# Binder design against PTS fructose transporter subunit IIB

The target was the bacterial PTS fructose transporter subunit IIB.

Target sequence: MKIIAATGCPTGIAHTFMAKEALEEEAKKQGLTIKVETHGQEGVQNELTATDIAEADGVIIAADKDVHAERFAGKRVINVPVTRGIKDPAALIPQLLIKRHR

Starting minibinder: SRAIADRMARIARELDRAGAADLEREARKVFEFFDEEERRVFLEHVEELPNPGWHEAFRRVFREMQ

The predicted pose of the binder on its target:
Amino acid sequence: MKIIAATGCPTGIAHTFMAKEALEEEAKKQGLTIKVETHGQEGVQNELTATDIAEADGVIIAADKDVHAERFAGKRVINVPVTRGIKDPAALIPQLLIKRHR
Amino acid sequence: SRAIADRMARIARELDRAGAADLEREARKVFEFFDEEERRVFLEHVEELPNPGWHEAFRRVFREMQ
Repeated sequence: MKIIAATGCPTGIAHTFMAKEALEEEAKKQGLTIKVETHGQEGVQNELTATDIAEADGVIIAADKDVHAERFAGKRVINVPVTRGIKDPAALIPQLLIKRHR
Repeated sequence: SRAIADRMARIARELDRAGAADLEREARKVFEFFDEEERRVFLEHVEELPNPGWHEAFRRVFREMQ
């Protein structure tokens, strides 16, 4: 199972990286593969490729700025403020794992 | 405690690599999510960074939050 994420903060770098670190740590606890791109004032780092997006089983956006979510059309997306990615990643990642009754 | 230290080391490395215009503001943002013990552990790892500006910023903010 592969998860991708985008984090970002319009006014600095600390929350962006804290959200990235928190999501990576939670994915590790769950035994999941994750790739996190970060959006800063100087641009995007660790950018998700078309292949990364195609292979992903779910997307977490934890950002207070535009991360161009149209790229994720057709995917299961959870979109929250950056501080939710920092404070409560354990609530976010399991929601993607519930493939549910559709 | 060791899991906290490993997490703090990763965050400190990312901050040092990325840099910032207002180091005190960024340090305050980091410490808002940590308790006093976690802040002390973080300071131990920030001192390993080559940029002393981060050392000064985190130490100043730590004193402000006591």

All structures and outcomes were computed, with each change judged by how a predicted interface scored rather than by experiment.

## The faces of binder helices 1 and 2

The first variant combined R7N and K29Y. Binder R7 had formed a salt bridge with target E21, while K29 hydrogen-bonded to target T11 and lay against H15. Predicted affinity was lower than for the starting design, which remained the baseline. Y29 kept the lysine's contacts and added target A14, but N7 made no steady contact. Losing the charge pair may have contributed.

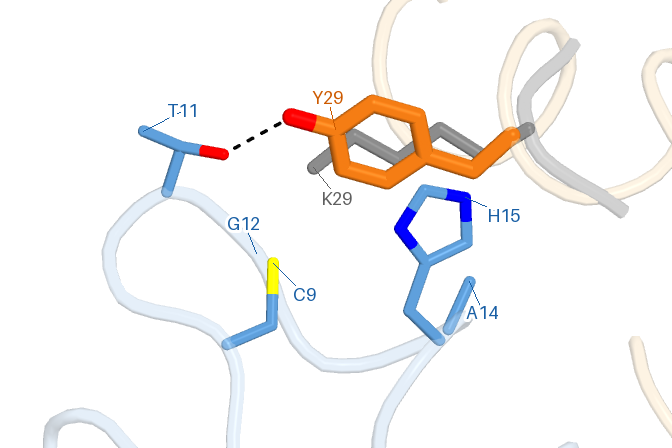
K29Y near target T11, A14 and H15, with the old side chain gray, the new one orange and target residues blue. These views use one predicted model apiece and draw its polar contacts as dashes; the discussion ignores those that don't recur across predictions.

F33W enlarged a helix 2 side chain that rested on target H15, M18, T83 and I86. This variant was expected to be a weaker binder, and it had no reliable pose. The indole was perhaps too bulky for the site.

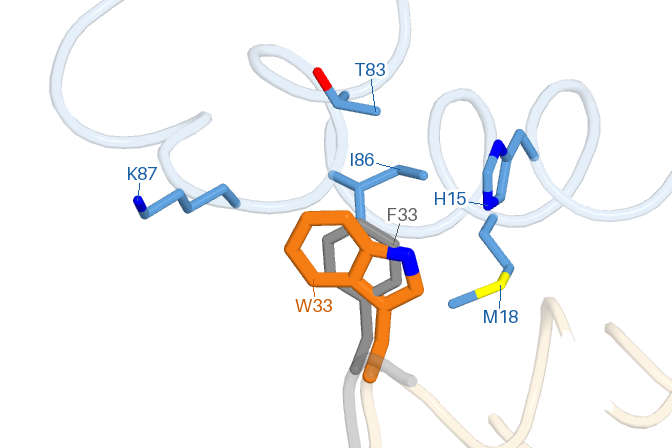
F33W among target H15, M18, T83, I86 and K87.

R7N was next joined by E26V, V30F and F33L. Binder E26 had hydrogen-bonded to the backbone of target I13 and A14, and V30, like F33, touched target M18. The result was far inferior by the score. With no dependable pose, the loss could not be traced to any one change.

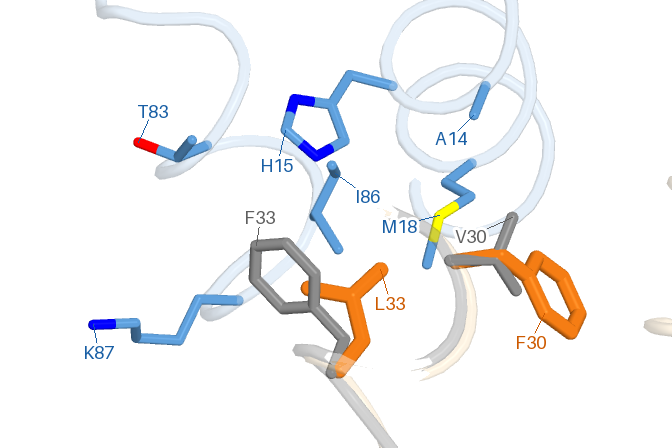
F33L and V30F, laid onto the earlier design's pose, near target H15, M18, T83 and I86.

R17N altered a helix 1 residue without a steady partner on the target. Predicted affinity was essentially unchanged, and the baseline stood. The asparagine likewise stayed out of contact, although binder L15 now reached target F17.

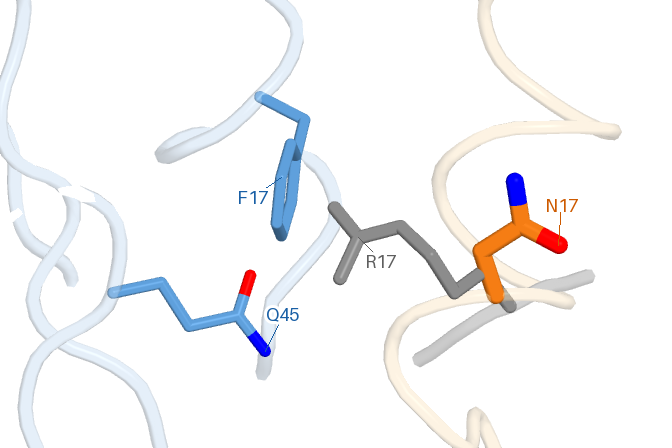
R17N near target F17 and Q45.

E14R was paired with E32Y. Binder E14 had leaned on target F17 and formed a salt bridge with K20, whereas E32 only grazed target H15. A weaker binder was predicted. R14 still met F17, and Y32 found no lasting contact. Placing a positive charge near the target's lysine was a plausible cost, though it was not tested alone.

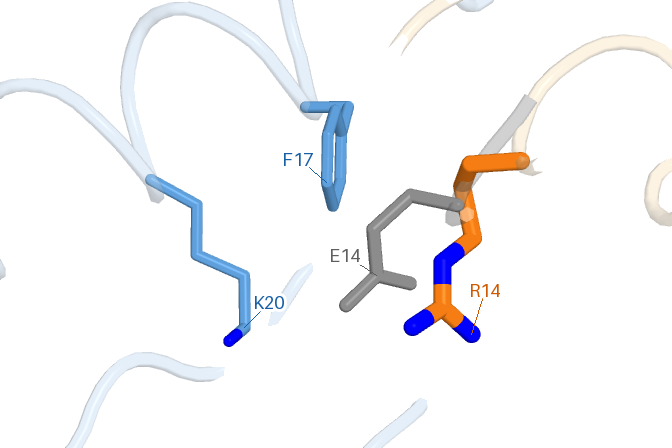
E14R beside target F17 and K20.

L23P replaced a helix 2 residue that made no steady target contact. The score hardly moved, so the change was not kept. Proline made no contact either, and may have been tolerated because helices accept it most readily near their start.

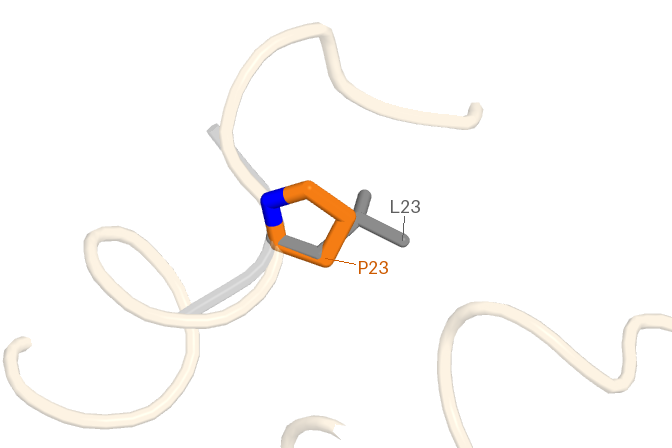
L23P, with no target residue close enough to draw.

E14G and E26R together replaced the binder glutamates that engaged target K20 and the I13–A14 backbone. Predicted affinity fell sharply, and the binder could not be placed with confidence. Glycine may have loosened helix 1, and arginine cannot accept hydrogen bonds from backbone amides as a carboxylate can.

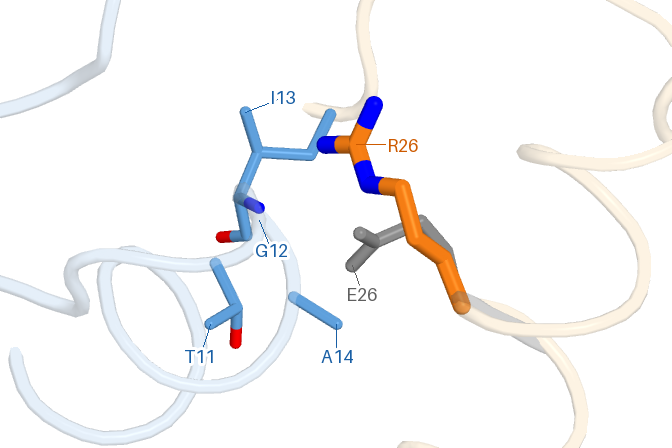
E26R, laid onto the earlier design's pose, near target T11, G12, I13 and A14.

Another variant carried E14F, K29A, F42M and E44R. Binder E14 had contacted target F17 and K20, and K29 target T11 and H15; the two helix 3 residues lay outside the interface. It was expected to be a stronger binder, and all four changes entered the baseline. F14 packed against target I13 and F17, while A29 touched target H15 and hydrogen-bonded to it through the backbone. Binder I11 also reached target F17, and E32 bonded to H15. Hydrophobic packing may have outweighed the lost salt bridge, but no change could be credited individually.

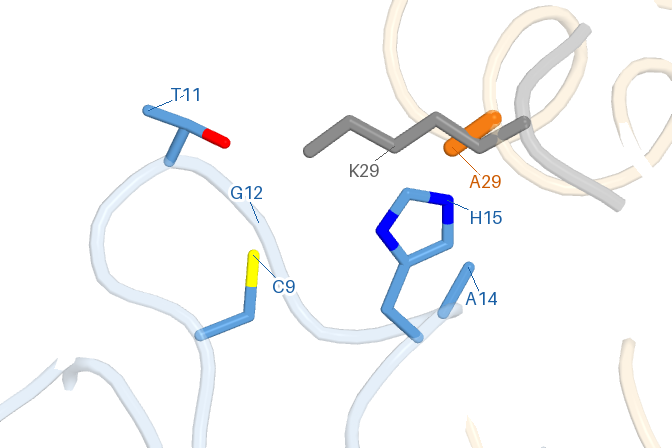
K29A near target T11, A14 and H15.

## Helix 1 and the adjoining loop

D6E lengthened an acidic helix 1 side chain that had no steady target contact. Predicted affinity stayed level with the new baseline, which was retained. The longer side chain still did not engage the target.

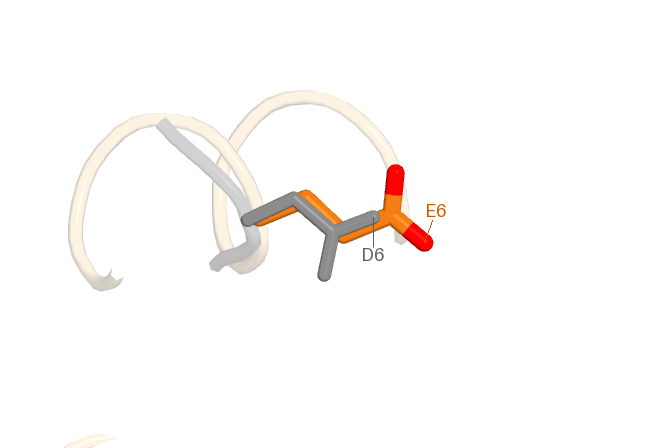
D6E, with no target residue within drawing range.

A21K put a charge at a binder loop position that was also free of target contacts. The variant scored about the same and was not adopted. The lysine found no partner, presumably remaining in solvent.

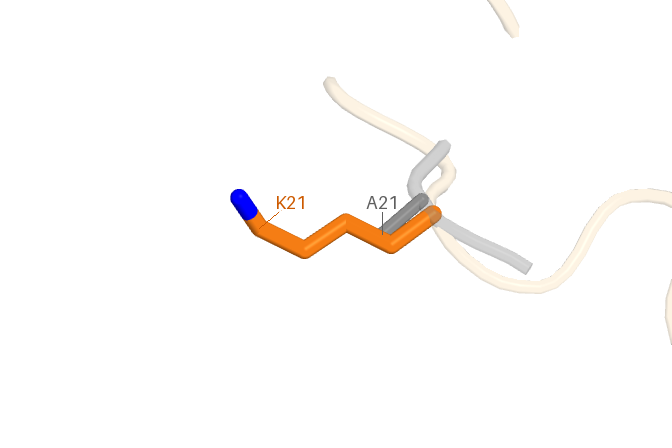
A21K, with no target residue near enough to show.

## The surface around target H15 and M18

A29G removed the binder methyl group that lay against target H15. Expected binding was little different, and alanine stayed. Glycine lost the packing but preserved the backbone hydrogen bond, suggesting that the methyl contributed little.

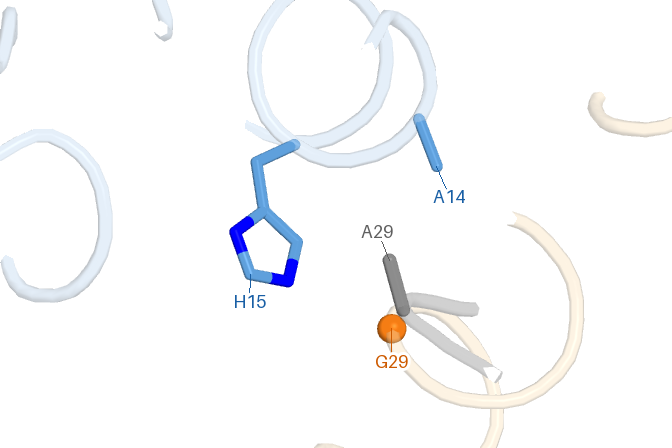
A29G beside target A14 and H15.

R10N came with F33Q. Binder R10 had formed a salt bridge with target E21, and F33 now contacted target H15, M18, T83, I86 and K87. The pair was markedly inferior by the score. N10 merely brushed target F17 and E21. Q33 hydrogen-bonded to target H15 but lost T83 and K87, and binder E32 lost its bond to H15. Either the missing salt bridge or a polar amide on a largely nonpolar patch could have been responsible.

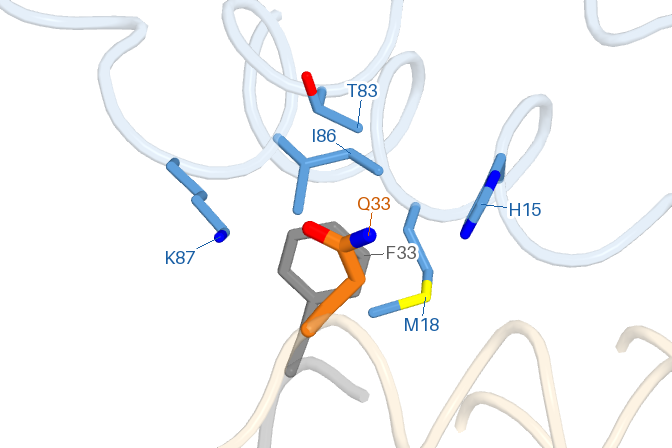
F33Q among target H15, M18, T83, I86 and K87.

L15N, A18K, E32D and F33Y were introduced together. Binder L15 had packed on target I13 and A14, A18 on I13, E32 had bonded to H15, and F33 occupied the patch around I86. A much weaker binder was predicted, with no trustworthy pose. Adding polarity at three nonpolar contacts was a possible cause.

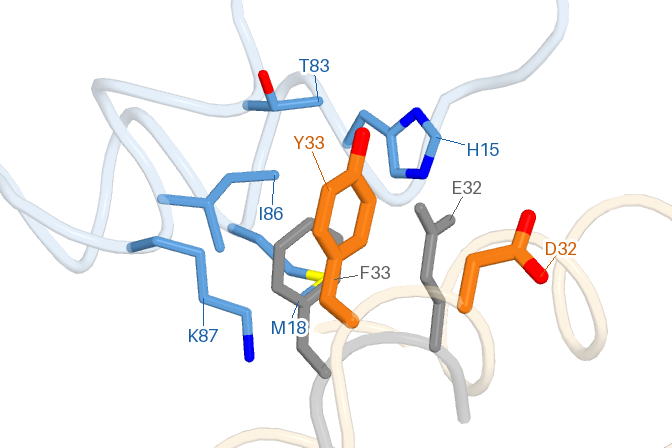
F33Y and E32D near target H15, M18, T83, I86 and K87.

F34L and F62Y changed a binder loop residue that scarcely reached target M18 and a helix 4 residue outside the interface. Predicted affinity was higher, and both were carried forward. L34 remained marginal and Y62 made no contact. Elsewhere, binder E26 gained a hydrogen bond to target T11, R7 switched from target E21 to E25, and L15 lost its packing. These shifts did not clearly explain the gain.

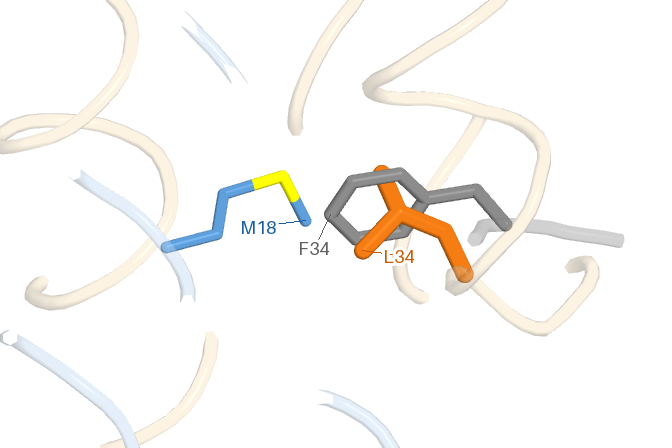
F34L beside target M18.

F33V, made alone, shrank the binder side chain then resting on target H15, T83, I86 and K87. It was far superior by the score and became the baseline. Valine kept the last three contacts and exchanged H15 for M18. Binder L15 regained target A14, and the backbones of binder A18 and G19 hydrogen-bonded to target Q41, although R7 lost its salt bridge. A compact hydrophobic group probably let the binder settle more favorably along the target.

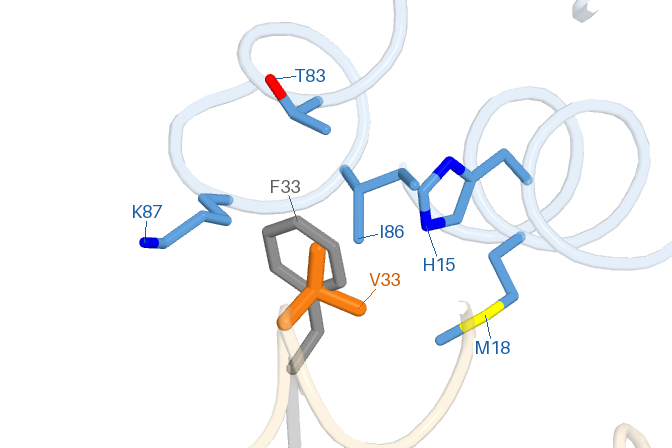
F33V among target H15, M18, T83, I86 and K87.

## The target segment from T11 to A14

E26K reversed the charge of the binder residue that hydrogen-bonded to target T11 and the A14 backbone and packed on T11 and I13. Predicted affinity was far lower. K26 made no steady contact, and the bonds to target Q41 disappeared. Backbone amides at the start of a helix, as here in the target, favor a negative hydrogen-bond acceptor, which probably explained why lysine could not substitute.

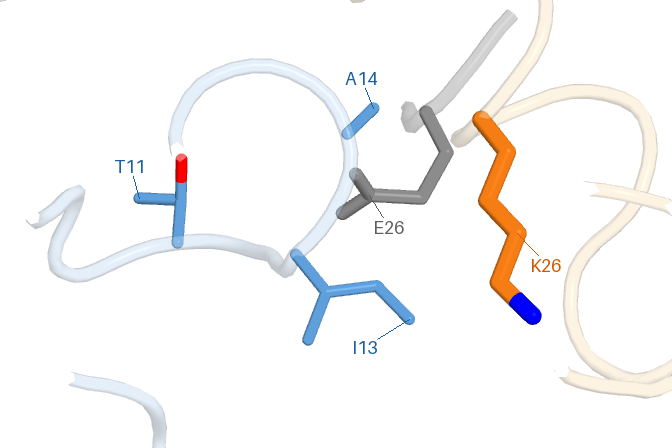
E26K near target T11, I13 and A14.

R10G and E26A removed the binder side chains that engaged target E21 and the T11–A14 segment. This variant was expected to bind much more weakly and yielded no convincing pose. Both polar anchors were gone, so their contributions could not be separated.

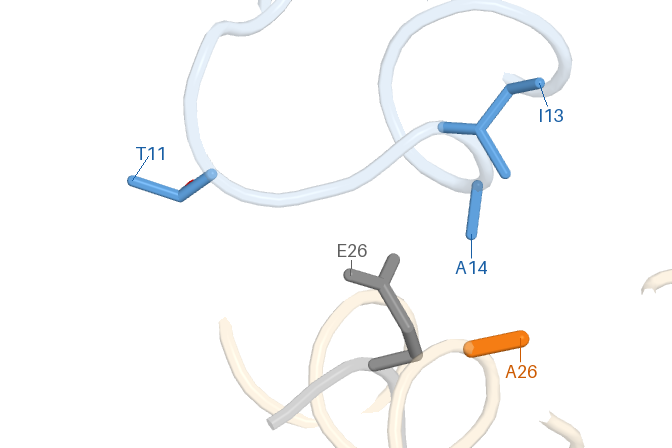
E26A near target T11, I13 and A14.

## The resulting interface

The best design was the baseline established by F33V, carrying E14F, K29A, F33V, F34L, F42M, E44R and F62Y. It was far superior to the start by the score, and its interface was predicted with confidence.

Final sequence: SRAIADRMARIARFLDRAGAADLEREARAVFEVLDEEERRVMLRHVEELPNPGWHEAFRRVYREMQ

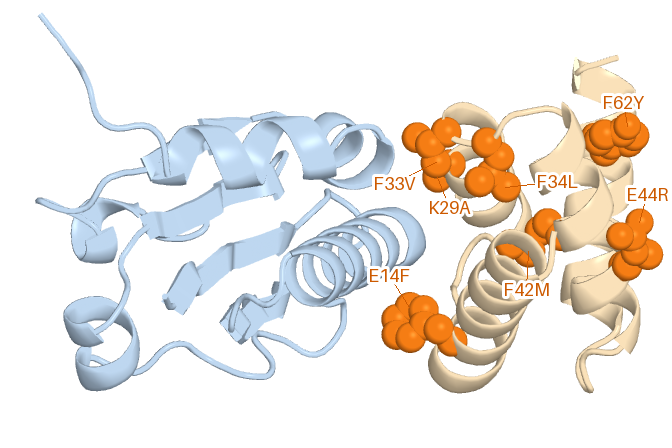
The final complex, with the target pale blue, the binder pale orange and side chains that differ from the start as orange spheres.

The predictions favored glutamate at binder position 26, facing target T11 and the A14 backbone, and valine at 33, against target M18, T83, I86 and K87. These two had the clearest support from single changes. Binder I11, F14, L15 and V30 supplied hydrophobic cover for target I13, A14, F17 and M18. A small residue at binder 29 sufficed beside target H15, with alanine and glycine about equivalent. Binder R10 paired with target E21, and the backbone at binder 18 and 19 met target Q41, though neither interaction was tested in isolation.

The predictions disfavored lysine at binder 26 and tryptophan at 33. Every other replacement of E26 or R10 also fared poorly, as did leucine, glutamine and tyrosine at 33, but always alongside other changes. The single changes tried at binder positions 6, 17, 21 and 23, outside the interface, made little predicted difference.